Student: The target is glycolate utilization protein: MITARTAQHVLAVAADRAATVGVPVNIAVLDAGAHLKAFIRMDGAVLGSIDVAMRKARTAVLFETTSEAVWDYCKPGAPAHALELTNGGLAPFAGGIPLKGPNGETLGAVGISGGTVSQDLEIAQAAVEAFDP

The starting minibinder is: SEYEMKKAAFQDIAKRLNAIVDKLQAREAANGGVMSEADRDLILQTVSLLILVDAALAGDNFSKSSDSDFDSKLVKYRAQLKAFEEAAQ

Predicted starting complex, target first:
Amino acid sequence: MITARTAQHVLAVAADRAATVGVPVNIAVLDAGAHLKAFIRMDGAVLGSIDVAMRKARTAVLFETTSEAVWDYCKPGAPAHALELTNGGLAPFAGGIPLKGPNGETLGAVGISGGTVSQDLEIAQAAVEAFDP
Amino acid sequence: SEYEMKKAAFQDIAKRLNAIVDKLQAREAANGGVMSEADRDLILQTVSLLILVDAALAGDNFSKSSDSDFDSKLVKYRAQLKAFEEAAQ
């Protein structure tokens, strides 16, 4: 179980990395049930990315892989094209990463949105590296 | 080894899920590019499980000993696979 303290630590590391990158972002941490555990909107972050950050993390929890990896299954020509319209809407692009336990179990996810997809991914990676289950 | 047996079990599940996808796509092609509502629902369910199985294989999430998480997933995934195979007939 991800605790509130651990989720706040993940948020803090993500926010610090976003500041170093020079982009304000929305940062969401979800638990293993895909329920919101912690969230921060950095000052100046794009309002339209609030929901996107949450959906990136939700995508990562529901499919137990990065939000970006889900695209290969739902892109045009893939067998499950339009899968991203299910589950209340998925965000199948970079910035959502599962938070894994010591046996590879998905304990939750982080979702980052507000920069470019490469900036969001860098920030998400830093946040995941801070997660100590 | 137990690790190799666990990995092989997930690889078999992935192979059989892909076979269901192939079957449904072939049925679509034989039907003038039209997939029935039931087949559409089934392919989405099948791919949803395939994503989970592929993620487990890519992450190399298998342990040397049986643990409750792996055994629980294997039982659940095999039951879902069997149901999807029956529905695809």
């Amino acid at each position: 179980m991800i605790t509130a303290r651990t989720a706040q630590h993940v948020l803090a590391v993500a926010a610090d990395r976003a500041a170093t990158v020079g982009v304000p972002v929305n940062i969401a941490v979800l638990d293993a049930g895909a329920h919101l555990k912690a969230f921060i909107r950095m000052d100046g972050a794009v309002l339209g990315s609030i929901d996107v950050a949450m959906r990136k993390a939700r995508t990562a929890v529901l499919f137990e892989t990065t939000s970006e990896a889900v695209w290969d299954y739902c892109k045009p020509g893939a067998p499950a094209h339009a899968l991203e319209l299910t589950n209340g809407g998925l965000a199948p692009f970079a910035g959502g990463i599962p938070l894994k336990g010591p046996n590879g179990e998905t304990l939750g996810a982080v979702g980052i949105s507000g920069g470019t997809v490469s900036q969001d991914l860098e920030i998400a990676q830093a946040a995941v590296e801070a997660f100590d289950p | 080894s137990e690790y190799e047996m666990k990995k092989a079990a997930f690889q078999d599940i992935a192979k059989r899920l892909n076979a269901i996808v192939d079957k449904l796509q072939a049925r679509e092609a034989a039907n003038g590019g039209v997939m029935s509502e039931a087949d559409r629902d089934l392919i989405l369910q099948t791919v949803s499980l395939l994503i989970l199985v592929d993620a487990a294989l890519a992450g190399d999430n298998f342990s040397k000993s049986s643990d409750s998480d792996f055994d629980s997933k294997l039982v659940k995934y095999r039951a879902q696979l069997k149901a999807f195979e029956e529905a695809a007939q």

Tutor: Every structure and every effect on binding discussed here comes from computational prediction, not measurement.

Student: The first candidate is V47L/L50K, in the binder's second helix. What do those residues touch?

Tutor: Val47 packs against the target's Tyr73 and Ala80, and Leu50 against that same tyrosine. The pair is predicted to weaken binding greatly, and no reliable complex emerges. Extra bulk and a new charge may disrupt the nonpolar cover over the ring.

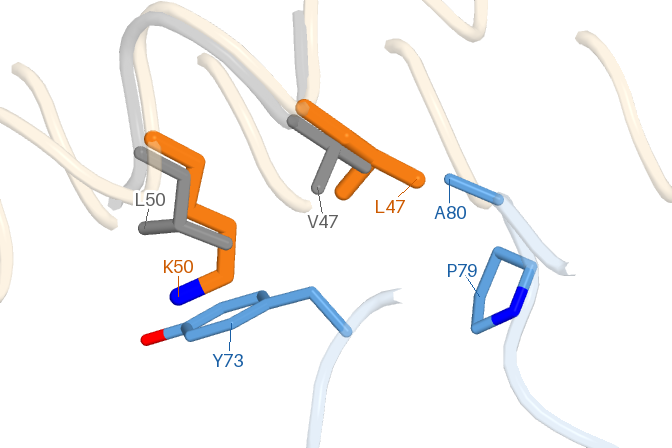
V47L/L50K near target Tyr73, Pro79 and Ala80, with old side chains gray, new ones orange and target residues blue. Each close-up shows one of several predicted models, with close polar atoms joined by dashes; the text follows the consensus of the predictions, so the two can differ.

Student: What about S48W/I51L, on the same helix?

Tutor: Ser48 grazes the target's Phe63 and Leu83, while Ile51 rests on its Phe63 and Tyr73. This is a far poorer predicted binder, with no trustworthy placement. Tryptophan may be too big, or leucine the wrong shape.

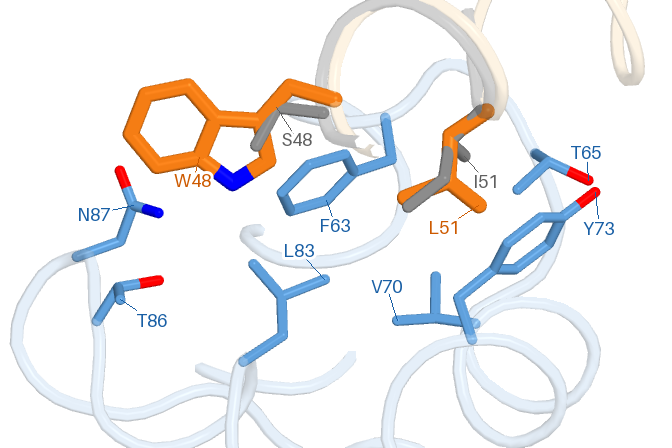
S48W/I51L among target residues including Phe63, Tyr73 and Leu83.

Student: I51A/L52E changes Ile51 again, along with Leu52, which lies against the target's Phe63 and Glu64. What happens?

Tutor: It is predicted to bind much worse, and its position is uncertain. Alanine probably leaves a gap between the aromatic rings, while glutamate would bring negative charge up to the target's Glu64.

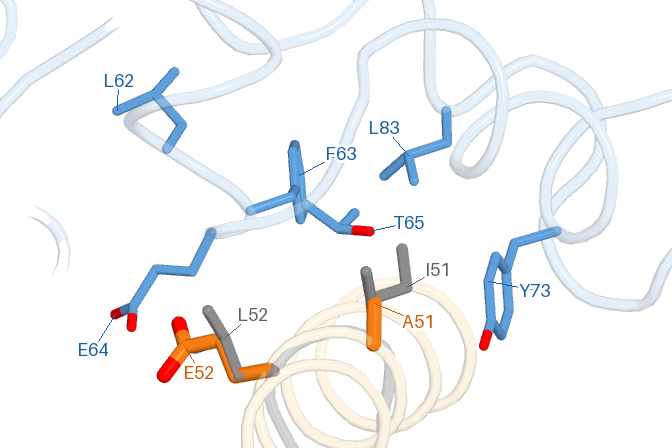
I51A/L52E laid onto the earlier design's pose, near target Phe63, Glu64 and Tyr73.

Student: And S48Q/N61T?

Tutor: Besides Ser48, this replaces the binder's Asn61, a loop residue that sits against target Gly104. It is predicted to diminish binding. Gln48 packs more fully on the target's Phe63 and Leu83, while Thr61 only brushes its Asn103 and Gly104. The cost could lie in a polar amide against nonpolar groups, or in the looser loop contact.

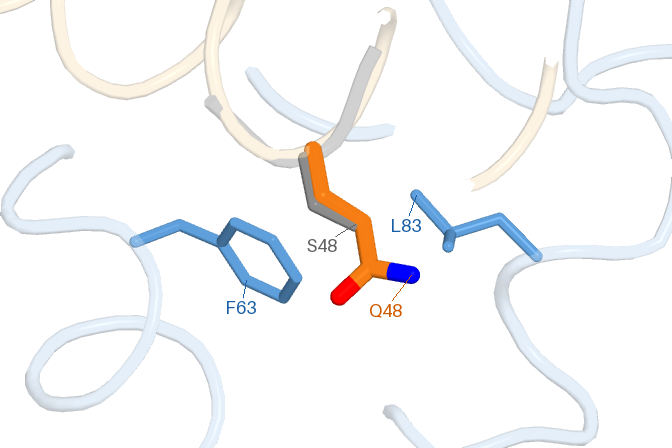
S48Q beside target Phe63 and Leu83.

Student: D69L/R78G is in the binder's third helix, where neither original residue has a steady target contact. How does it fare?

Tutor: It is a better predicted binder and becomes the running best. Leu69 packs against the target's Glu105, and the binder's Asp54, already hydrogen-bonded to target Tyr73, now packs on it too. Gly78 stays clear of the target. Replacing an acid near a glutamate with a nonpolar group plausibly helps, though the two mutations share the result.

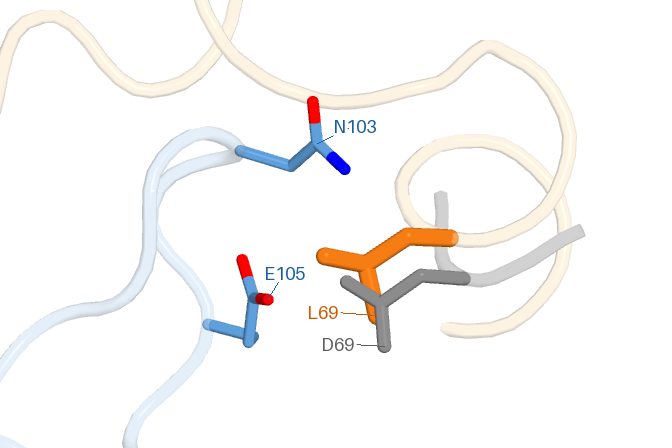
D69L near target Asn103 and Glu105.

Student: What does L44E/K73R do on that background?

Tutor: Leu44, in the second helix, covers the target's Ala80 and Leu83, and the binder's Lys73, in the third, forms a salt bridge with target Glu64. The candidate is predicted to bind worse. Glu44 merely skims the target's Leu83 and Thr86. Arg73 keeps the bridge but approaches the like charge of target Lys100. Lost packing or repulsion may outweigh the contacts gained by binder Val47 with target Pro79 and binder Ser66 with target Asn103.

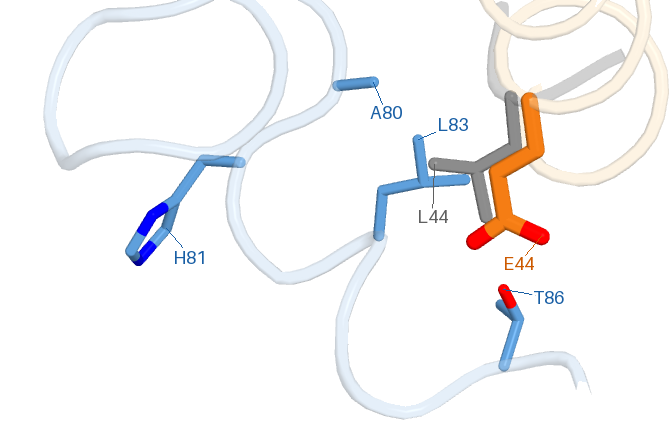
L44E near target Ala80, His81, Leu83 and Thr86.

Student: I51W/L52Y replaces both binder residues that pack on target Phe63. What is the prediction?

Tutor: Binding is predicted to weaken sharply, with no dependable arrangement of the two proteins. Rings can pack well against rings, but here there is probably too little room.

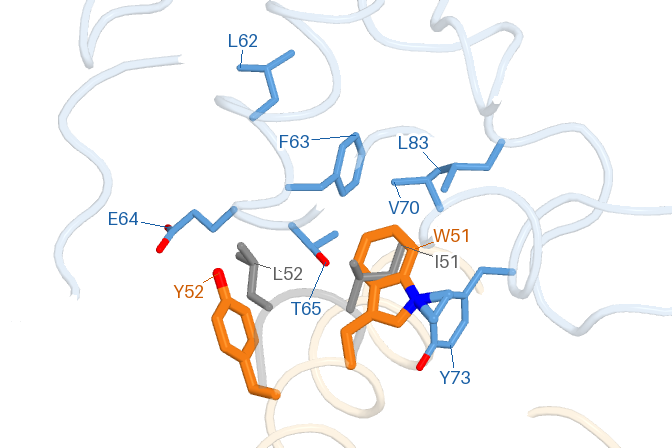
I51W/L52Y among target residues including Phe63, Glu64 and Tyr73.

Student: What about V47L alone, where valine meets the target's Tyr73 and Ala80?

Tutor: That makes a poorer predicted binder. Leu47 packs on the target's Pro79 and Ala80 but loses Tyr73. The compact valine seems to fit beside the ring in a way the longer leucine cannot.

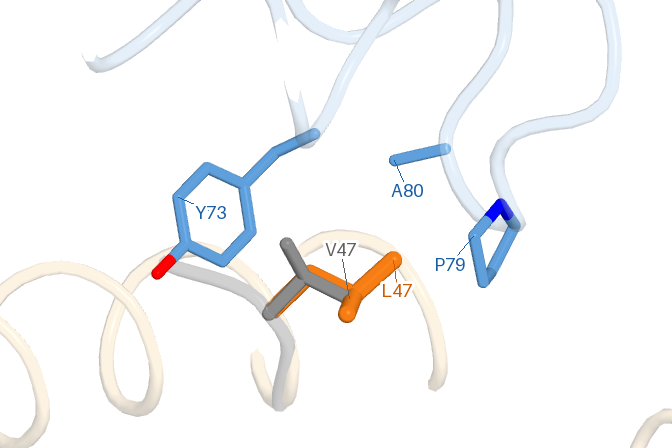
V47L beside target Tyr73, Pro79 and Ala80.

Student: And L44V/D54F, in the second helix?

Tutor: Leu44 lies over the target's Ala80 and Leu83, and Asp54 hydrogen-bonds to its Tyr73. This is predicted to diminish binding severely, leaving no credible complex. Valine has less reach than leucine, and phenylalanine cannot supply that hydrogen bond; either could be responsible.

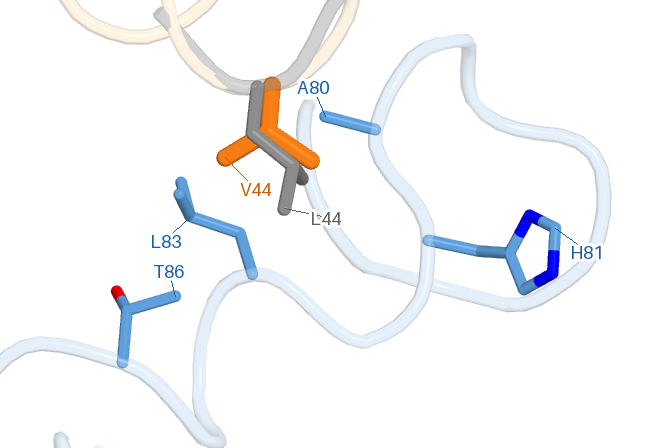
L44V near target Ala80, His81, Leu83 and Thr86.

Student: In L52Y/L69A, the original leucines touch the target's Phe63 and Glu64, and its Glu105, respectively. What follows?

Tutor: The result is a much poorer predicted binder. Tyr52 keeps the old contacts, packs on target Leu62 and hydrogen-bonds to its backbone. However, Ala69 has no steady contact, and the binder's Leu44 loses target Leu83. The tyrosine may shift the helix, or the shortened residue 69 may cost more than the new bond returns.

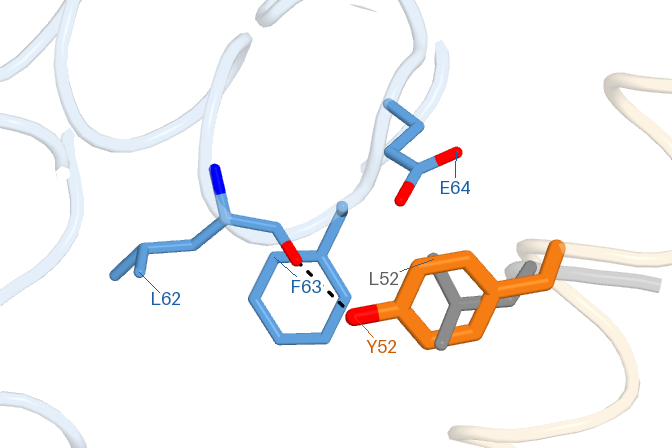
L52Y beside target Leu62, Phe63 and Glu64.

Student: How about L69K, given that Leu69 rests on the target's Glu105?

Tutor: It is predicted to weaken binding. Lys69 hardly reaches the glutamate and forms no salt bridge. This suggests that leucine's packing is worth more here than an opposite charge nearby.

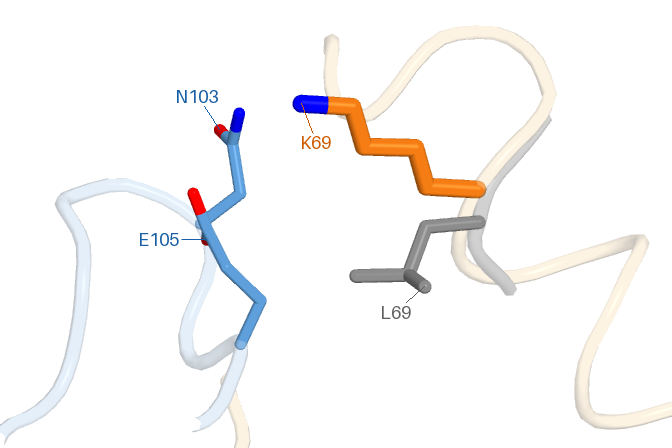
L69K near target Asn103 and Glu105.

Student: What happens with A55K/S65D?

Tutor: Ala55, in the second helix, lightly touches the target's Phe63, Glu64 and Thr65, while Ser65, in the following binder loop, has no steady contact. The pair is predicted to bind far worse. Lys55 packs on target Thr65, Asp65 grazes target Asn103, and the binder's Ser66 also packs on that asparagine. These contacts do not explain the drop, though lysine may crowd a spot that suits alanine.

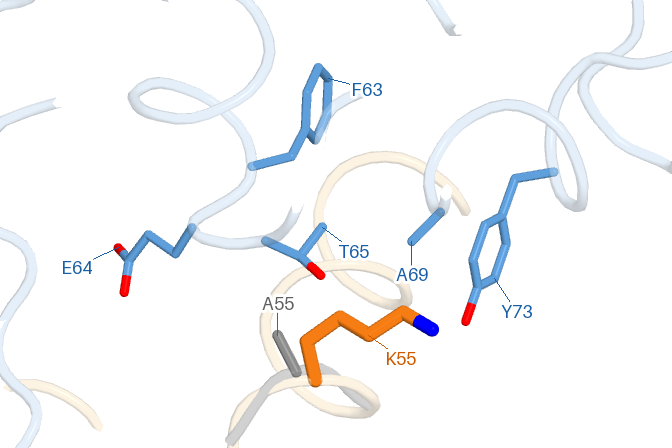
A55K near target Phe63, Glu64, Thr65, Ala69 and Tyr73.

Student: And S65M, at that same unengaged loop serine?

Tutor: This is predicted to boost binding, so it joins D69L/R78G in the running best. Met65 itself only brushes target Asn103, but neighboring Ser66 now packs against that residue and forms a backbone-to-backbone hydrogen bond with it. Methionine may help settle the loop. The bond cannot guarantee a gain, since it also appears with L44E/K73R.

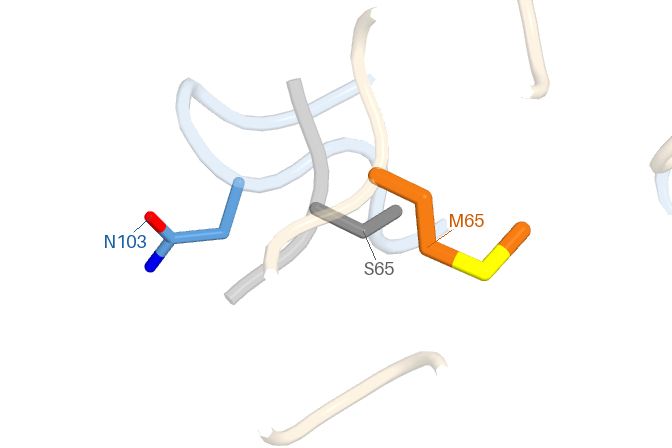
S65M beside target Asn103.

Student: In the running best, Ile51 packs on the target's Phe63, Val70 and Tyr73. What does I51M do?

Tutor: Predicted binding falls steeply. Met51 keeps those partners and adds target Leu83, so the contacts alone give no explanation. Isoleucine's stiff, branched shape may fit this hollow better than a flexible chain.

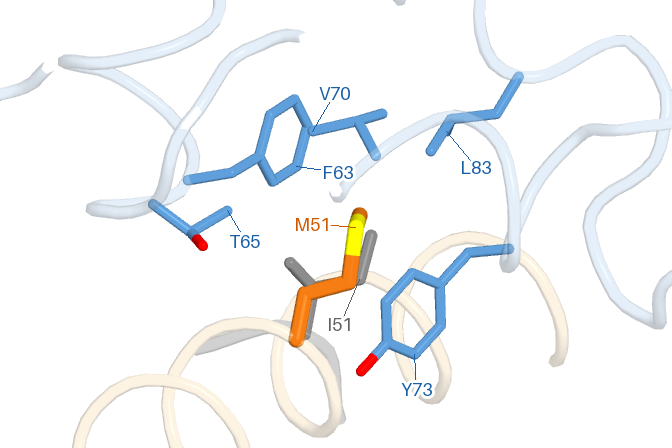
I51M among target Phe63, Thr65, Val70, Tyr73 and Leu83.

Student: What about V47L/Y77S?

Tutor: Val47 sits against the target's Tyr73 and Ala80, and Tyr77, in the binder's third helix, just reaches target Glu64. This candidate is predicted to bind much worse. Leu47 again trades the target's Tyr73 for Pro79, and Ser77 has no steady contact. The drop exceeds that of V47L alone, so Tyr77 may support the binder's fold, although the background also differs.

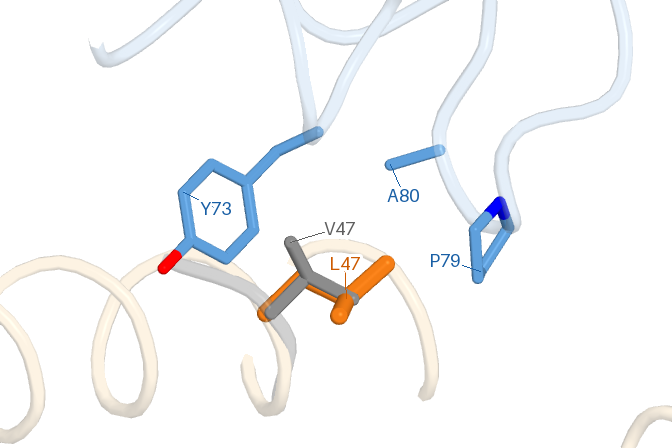
V47L near target Tyr73, Pro79 and Ala80.

Student: R40H/F70K changes a residue in the second helix and one in the third, neither in steady contact with the target. What is the outcome?

Tutor: The pair is predicted to strengthen binding, and both mutations enter the running best. His40 lightly touches target His81, while Lys70 makes no lasting contact. That explains little; the benefit may be indirect, through the binder's own surface or helix packing.

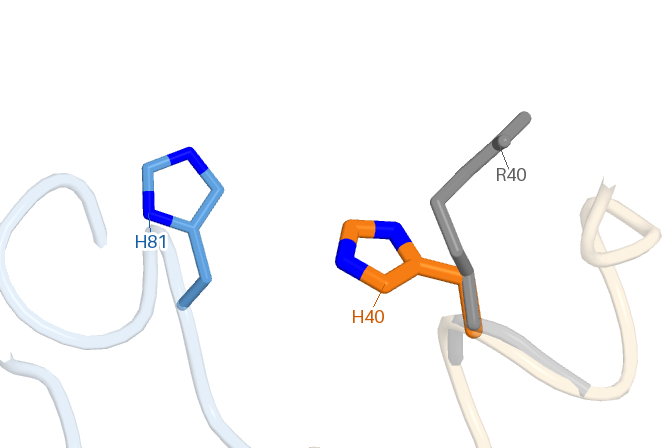
R40H beside target His81.

Student: And M65L/G78R?

Tutor: Met65 skims the target's Asn103 and Gly104, and Gly78 has no steady partner. Predicted binding is essentially unchanged, so the running best stays. Leu65 packs on target Gly104, but the binder's Leu69 loses its contact there, perhaps an even trade. The restored Arg78 stays clear of the target, hinting that position 78 matters little.

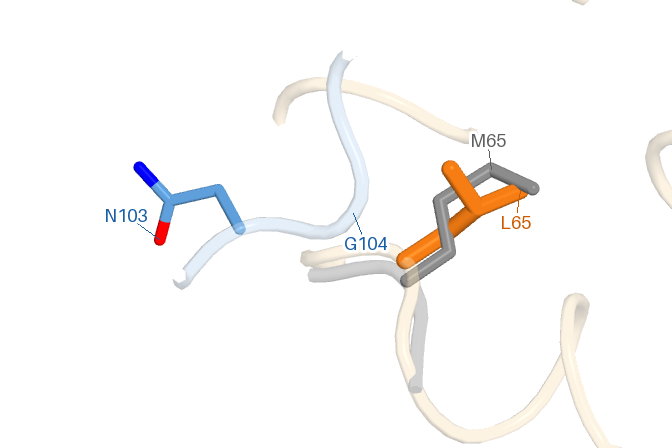
M65L near target Asn103 and Gly104.

Student: What does V47I/K64F do?

Tutor: Val47 now packs on the target's Tyr73, Pro79 and Ala80, while Lys64, in the binder loop, grazes its Pro102, Asn103 and Gly104. This is a poorer predicted binder. Both replacements keep the same contacts, leaving the cause unclear. Isoleucine may be a tight fit, or phenylalanine may sit largely exposed.

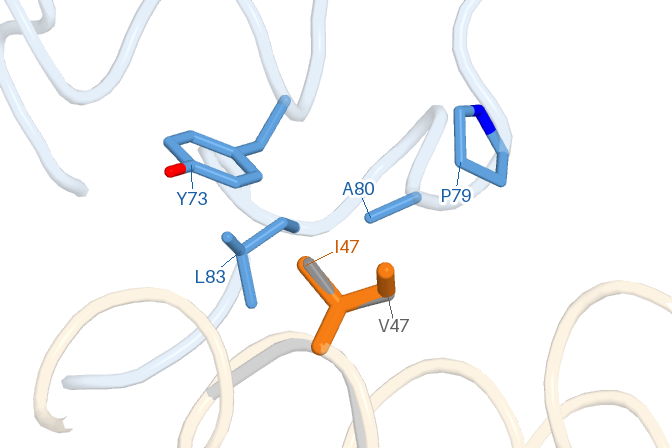
V47I beside target Tyr73, Pro79, Ala80 and Leu83.

Student: Which design comes out best overall?

Tutor: The one carrying R40H/S65M/D69L/F70K/R78G, which has a confidently modelled interface and is predicted to bind far better than the start: SEYEMKKAAFQDIAKRLNAIVDKLQAREAANGGVMSEADHDLILQTVSLLILVDAALAGDNFSKMSDSLKDSKLVKYGAQLKAFEEAAQ

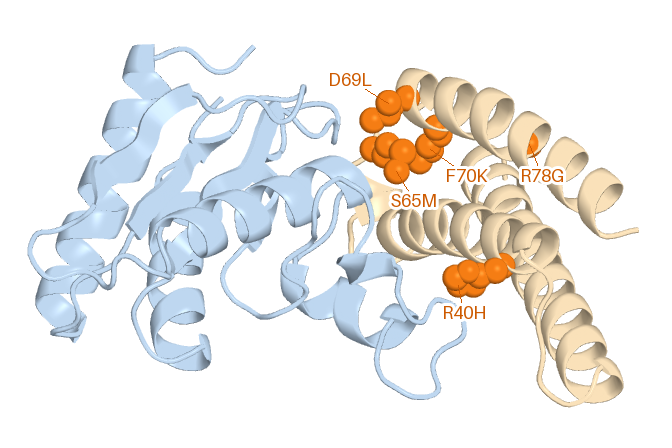
The final complex, with the target pale blue, the binder pale orange and side chains that differ from the start as orange spheres.

Student: So what does this target want from a binder?

Tutor: The predictions favor a closely fitted, nonpolar face on the binder's second helix. Ile51 sits among the target's Phe63, Val70 and Tyr73, and a small Val47 meets its Tyr73, Pro79 and Ala80; single mutations show that even similar side chains lower predicted binding at these two positions. Binder leucines at 44, 50 and 52 cover the target's Ala80 and Leu83, its Tyr73, and its Phe63 and Glu64, respectively, while binder Val21 and Ile43 rest on target Pro79.

Around that core, the favored design keeps an aspartate at 54 to hydrogen-bond with target Tyr73, and a lysine at 73 to pair with target Glu64. Along the target's loop from Asn103 to Glu105, the predictions favor methionine or perhaps leucine at binder position 65, a backbone hydrogen bond from Ser66, and leucine over lysine at 69. They disfavor bulky rings, new charges and shortened side chains in the core, though that evidence comes from paired mutations. The predicted gains all come from mutations outside the core, with its side chains left intact.